# Shaping a nanobody against DNMP kinase

The target is DNMP kinase from unclassified Caudoviricetes, or possibly one domain of it.

Target sequence: MIVGLIGYKNAGKTQITQAFRGLYPELPVRMIGFSNPLYKMLGVLGITEDEIQDKPNRNTPHPKLGGKSIQFALNSLGTDWGRKMIHENIWTDRAMDDAQSHLINFADNVRFPNEFDAVIDRDGLTVAIINPNVCDDGTAPEAHIADLQEQADYKLFNDPAKKSLNDCANELYQAIIQFRLNKCRTTKSFTLEV

Starting nanobody, numbered sequentially: EVQLVESGGGVVQPGGSLRLSCAASGFTYSTLISYWYRQAAGIERELIARISFTGSTRYVDSVKGRFTISRDNSENTMYLQMNSLRAEDTGLYYCAKKVKRGVLLAITIWGQGTLVTVSS

Nothing here is measured in a lab: every structure and outcome is a computational prediction.

## CDR2 and its neighbouring loops

Problem 1. Is predicted binding worse or better with p.Phe53Leu/p.Arg58Trp/p.Gly102Leu in the nanobody?

Solution. Far worse, so the parent sequence stays. In its CDR2, Phe53 rests against target Phe116, Leu148 and Gln151, and Arg58 forms a salt bridge with target Asp121. Gly102 in CDR3 has no stable partner. The mutant cannot be placed reliably, and no single mutation can be blamed.

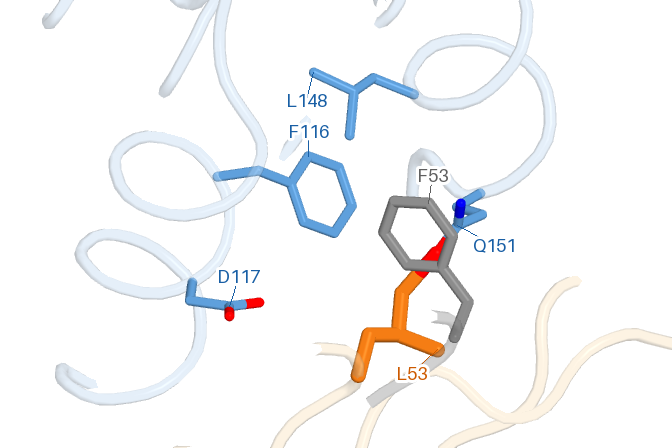
Mutation p.Phe53Leu, old side chain gray and new orange, with target Phe116, Asp117, Leu148 and Gln151 in blue. Only one of the repeated predictions is pictured each time, with dashes for its possible hydrogen bonds; the text follows the consensus of the predictions, so the two can differ.

Problem 2. Is modelled binding gained or reduced with p.Ser52Arg/p.Thr54Ser?

Solution. Gained, and this mutant becomes the parent sequence. Both original CDR2 residues only graze the target. Arg52 now lies against target Phe116 and Ile120, pairs with Asp117 and hydrogen-bonds to Gln151. Binder Ser54 has no lasting contact, and Phe53 loses its packing. Arginine's long, positively tipped chain plausibly suits this partly hydrophobic, partly acidic patch, though its effect is not isolated.

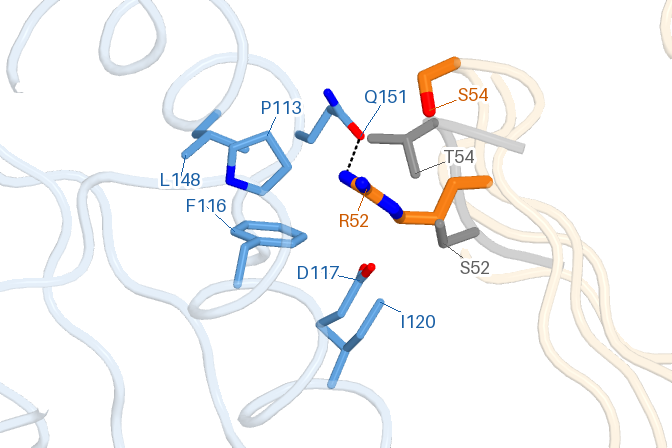
Mutations p.Ser52Arg/p.Thr54Ser with target Phe116, Asp117, Ile120 and Gln151.

Problem 3. Does p.Leu32His/p.Arg58Asp/p.Leu105Ile render the nanobody less effective at binding?

Solution. Yes, far less effective in the prediction, and it is dropped. In the parent sequence, CDR1 Leu32 meets target Gln151, Arg58 pairs with target Asp121, and CDR3 Leu105 sits against target Asp153, Tyr154, Gln178 and Phe179. Aspartate at 58 might repel Asp121, but no dependable complex emerges to show it.

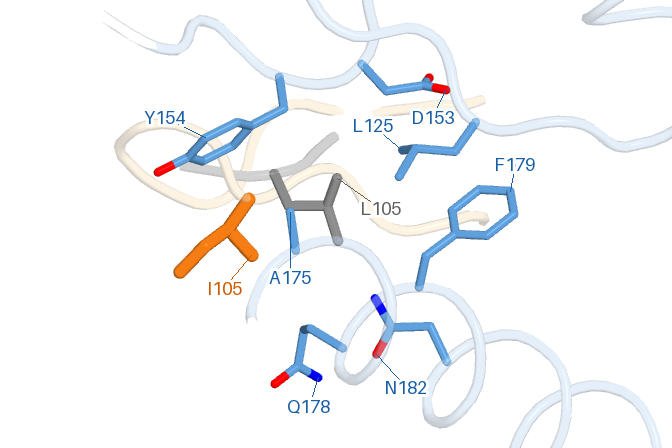
Mutation p.Leu105Ile, overlaid on the parent's pose, with target Tyr154, Gln178 and Phe179.

## CDR3 and the surface around target Tyr154

Problem 4. Is the p.Phe53Glu/p.Val103Asn/p.Ile107Trp mutant worth pursuing for binding?

Solution. Yes, it is predicted to bind better, and all three mutations carry forward. Binder position 53 has no stable contact before or after. In CDR3, position 103 still just brushes target Tyr154, as 107 does target Asn182, while Lys100 loses its salt bridge to target Glu150. These contacts do not explain the gain.

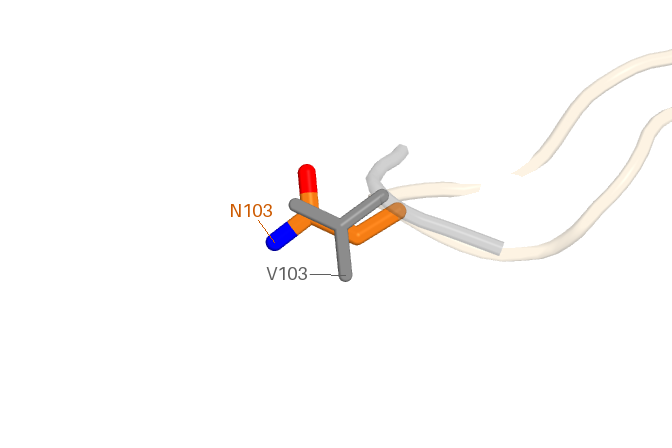
Mutation p.Val103Asn, with no target residue near enough to draw.

Problem 5. Is computed binding worse or better with p.Lys100Leu/p.Asn103Arg?

Solution. Far worse, and neither mutation is kept. Binder Lys100 hydrogen-bonds to the backbone of target Ala152, whereas leucine only skims target Asp153 and Lys155. Binder position 103 loses its faint touch on target Tyr154, and the nanobody shifts. Removing the polar side chain at 100 may contribute, but the two effects cannot be separated.

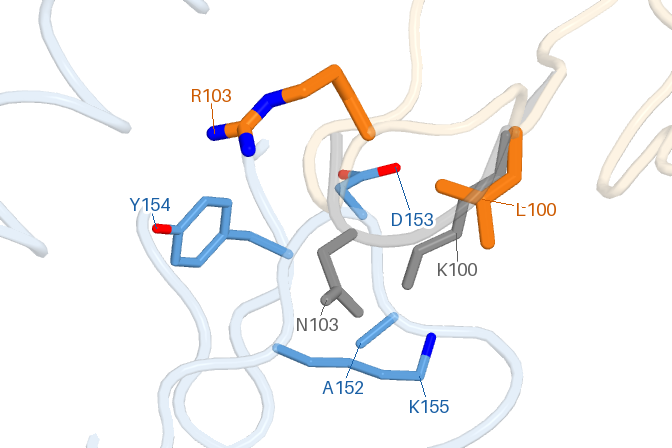
Mutations p.Lys100Leu/p.Asn103Arg with target Ala152, Asp153, Tyr154 and Lys155.

Problem 6. Is predicted binding gained or reduced with p.Thr57Ile/p.Leu105Val?

Solution. Gained, and both join the parent sequence. CDR2 position 57 engages nothing consistently in either form. Val105 keeps leucine's packing against target Tyr154, Gln178 and Phe179, trading Asp153 for Ala175. Target Asn182 now hydrogen-bonds to the backbone of binder Val105 and Ala106 and supports Trp107. The shorter valine may let the loop settle closer, although Ile57 could also contribute.

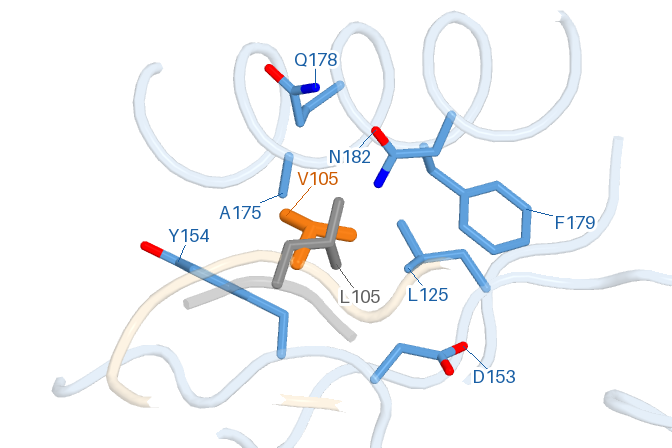
Mutation p.Leu105Val with target Tyr154, Ala175, Gln178, Phe179 and Asn182.

Problem 7. Does p.Leu32Ile/p.Arg101Pro/p.Val105Phe make for a less effective binder?

Solution. Yes, predicted binding falls sharply, and the parent sequence stands. There, Leu32 touches target Gln151, Arg101 has no regular partner, and Val105 nestles by target Tyr154 and Phe179. The mutant finds no convincing position. Phenylalanine could be too bulky, or proline could distort CDR3.

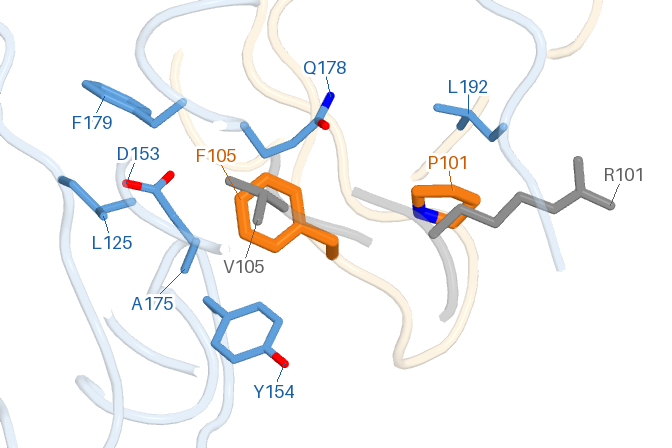
Mutations p.Arg101Pro/p.Val105Phe with target Tyr154, Ala175, Gln178 and Phe179.

## Around target Asp117 and Asp153

Problem 8. Is p.Arg52Ser/p.Asn103Asp worth pursuing for binding?

Solution. No, it is expected to bind far worse. Binder Ser52 merely grazes target Gln151, giving up arginine's packing, salt bridge and hydrogen bond. Asp103, like asparagine, hardly reaches target Tyr154. The nanobody moves, bringing its Tyr35 onto target Ile120 and its Leu47 onto target Asp121. Losing Arg52 seems the likelier cause.

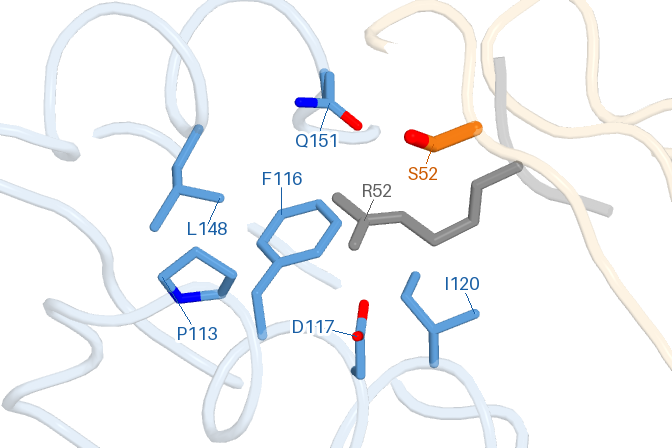
Mutation p.Arg52Ser with target Phe116, Asp117, Ile120 and Gln151.

Problem 9. Is modelled binding worse or better with p.Leu32Asn/p.Ala106Lys?

Solution. Far worse, so both are discarded. In the parent sequence, Ala106 lies against target Asp153, bonding backbone to backbone, and its backbone also bonds to target Asn182. Lysine may crowd this close approach, while asparagine may not reproduce Leu32's packing against target Gln151. Without a trustworthy mutant complex, both ideas remain inferences.

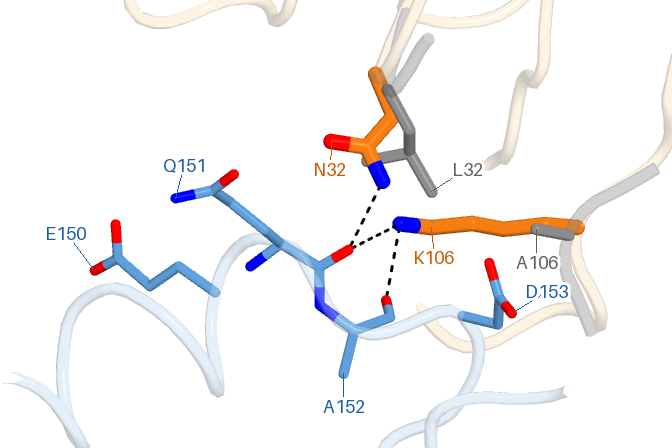
Mutations p.Leu32Asn/p.Ala106Lys with target Glu150, Gln151, Ala152 and Asp153.

## CDR3 and the helix bearing target Asn182

Problem 10. Is computed binding gained or reduced with p.Lys100Ile/p.Val105His?

Solution. Greatly reduced, and the parent sequence stays. Its Lys100 now sits near the like-charged target Lys155, so isoleucine might relieve repulsion. Histidine, however, brings a polar ring to valine's largely hydrophobic site by target Tyr154 and Phe179. The mutant has no reliable placement, and either mutation could be responsible.

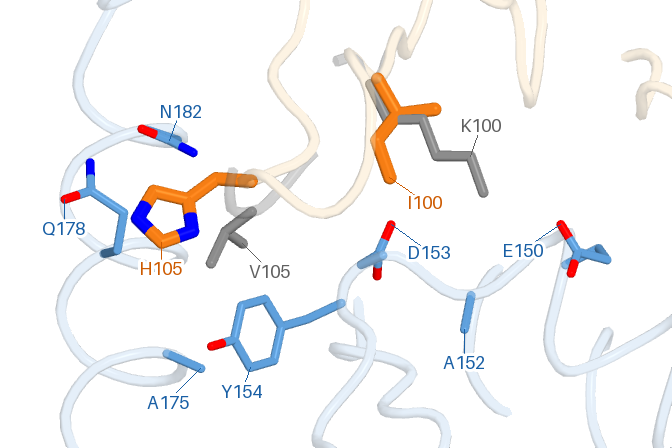
Mutations p.Lys100Ile/p.Val105His, overlaid on the parent's pose, with target Asp153, Tyr154, Ala175 and Gln178.

Problem 11. Does p.Trp107Leu/p.Thr108Gln render the nanobody less effective at binding?

Solution. Yes, less effective as modelled, and it is set aside. Leu107 still packs against target Asn182, and position 108 remains without a firm contact. The nanobody shifts, restoring Lys100's salt bridge to target Glu150 but breaking Val105's backbone bond to Asn182. Tryptophan's broad ring may help hold CDR3 in position.

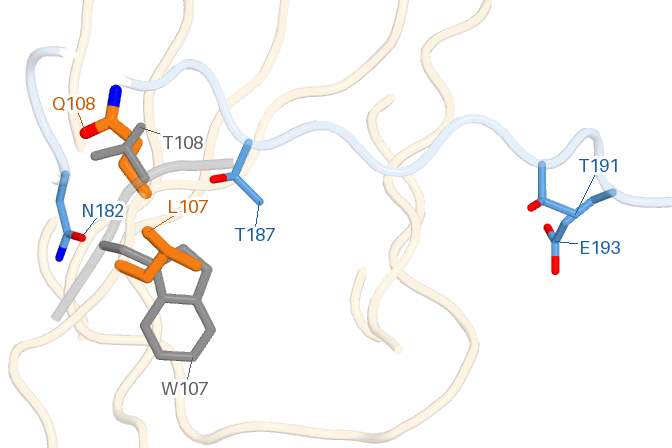
Mutations p.Trp107Leu/p.Thr108Gln with target Asn182, Thr187, Thr191 and Glu193.

Problem 12. Is the p.Tyr29Lys/p.Val105Ile mutant worth pursuing?

Solution. No, it is predicted to bind worse. CDR1 position 29 makes no lasting contact either way. Ile105 adds target Leu125 and Asp153 to valine's packing partners, but binder residues 105 and 106 lose their backbone bonds to target Asn182. Extra bulk may cost more in backbone fit than it gains in packing, though Lys29 could act indirectly.

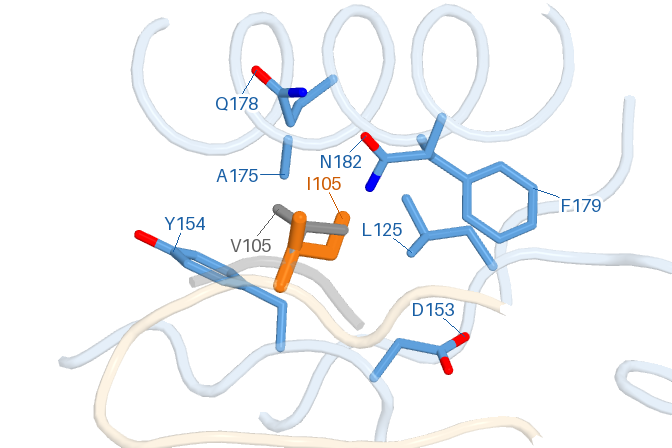
Mutation p.Val105Ile with target Leu125, Asp153, Tyr154, Phe179 and Asn182.

## CDR2 and the helix bearing target Asp121

Problem 13. Is predicted binding worse or better with p.Ser54Gly/p.Arg58Gln?

Solution. Neither; it is about unchanged, and the parent sequence is retained. Gly54 loses serine's light touch on target Gln151. Gln58 only brushes target Asp121, where arginine packs and forms a salt bridge, and the nanobody shifts. That bridge appears dispensable here.

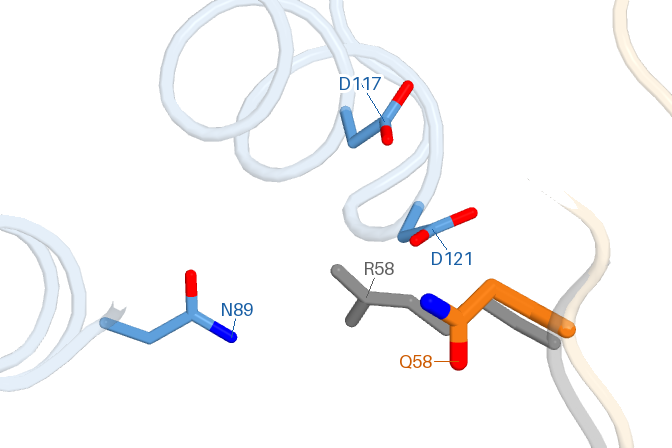
Mutation p.Arg58Gln with target Asn89, Asp117 and Asp121.

Problem 14. Is expected binding gained or reduced with p.Arg52Thr/p.Arg58Leu/p.Ala106Leu?

Solution. Greatly reduced, and none is kept. The mutations remove charges that pair with target Asp117 and Asp121 and enlarge the residue lying against target Asp153. No credible complex results. Lost Arg52 contacts and crowding at binder position 106 are both plausible causes.

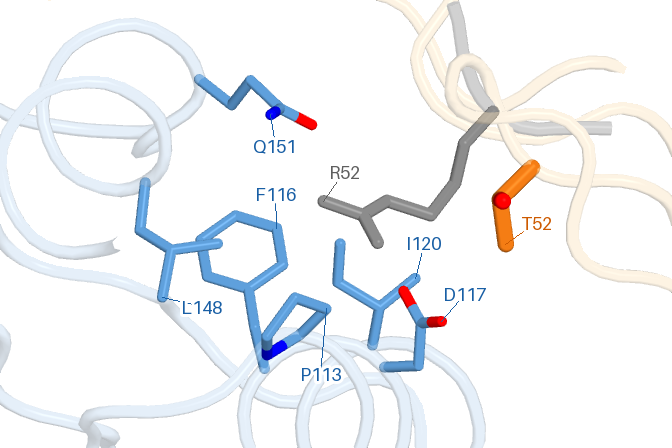
Mutation p.Arg52Thr with target Phe116, Asp117, Ile120 and Gln151.

Problem 15. Does p.Arg52Ser/p.Trp107Ile leave the nanobody less effective at binding?

Solution. Yes, far less effective by prediction, so the parent sequence stands. Ser52 again replaces arginine's network with a glancing touch on target Gln151. Ile107 still meets target Asn182, but the nanobody shifts, and Val105 and Ala106 lose their backbone bonds to it. The similar fall in Problem 8 points toward Arg52, though neither mutant changes it alone.

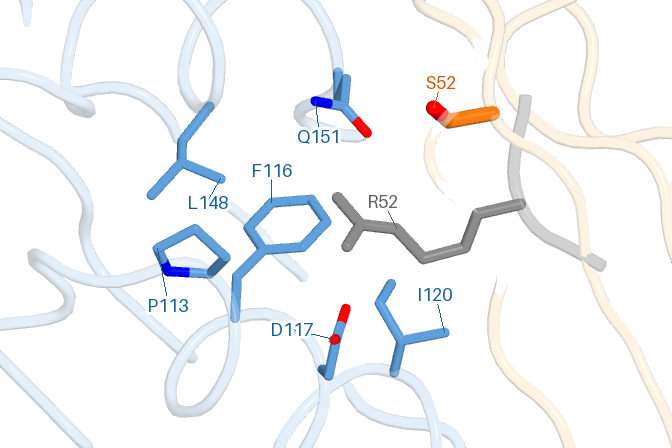
Mutation p.Arg52Ser with target Pro113, Phe116, Asp117, Ile120 and Gln151.

## The whole interface

The best design is the mutant from Problem 6, predicted to bind far better than the start, with a confidently modelled interface. It carries p.Ser52Arg/p.Phe53Glu/p.Thr54Ser/p.Thr57Ile/p.Val103Asn/p.Leu105Val/p.Ile107Trp.

Final sequence: EVQLVESGGGVVQPGGSLRLSCAASGFTYSTLISYWYRQAAGIERELIARIRESGSIRYVDSVKGRFTISRDNSENTMYLQMNSLRAEDTGLYYCAKKVKRGNLVAWTIWGQGTLVTVSS

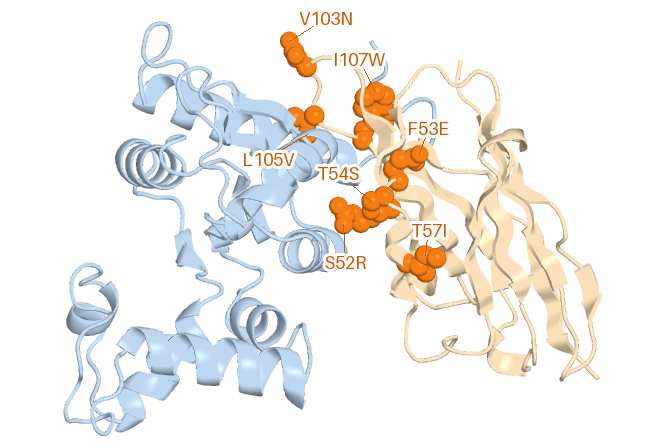
The final complex, target pale blue and binder pale orange, with side chains that differ from the start as orange spheres.

In CDR2, the predictions favor arginine at 52, spanning target Phe116, Asp117, Ile120 and Gln151. Binder Arg50 pairs with target Asp117 and Asp121, while 58 appears to tolerate glutamine. In CDR1, aliphatic Leu32 and Ile33 cover target Gln151 and Ile120.

In CDR3, they favor compact, hydrophobic Val105 and small Ala106, with backbone bonds to target Asn182 and, from Ala106, Asp153. Binder Lys98 pairs with Asp153, Trp107 rests on Asn182, and framework Trp110 meets target Thr186.

The predictions discourage shortening binder residues 52 or 107, enlarging 105 or 106, replacing Leu32, and making 100 hydrophobic. Each warning rests on combined mutations, so the individual contributions remain inferred.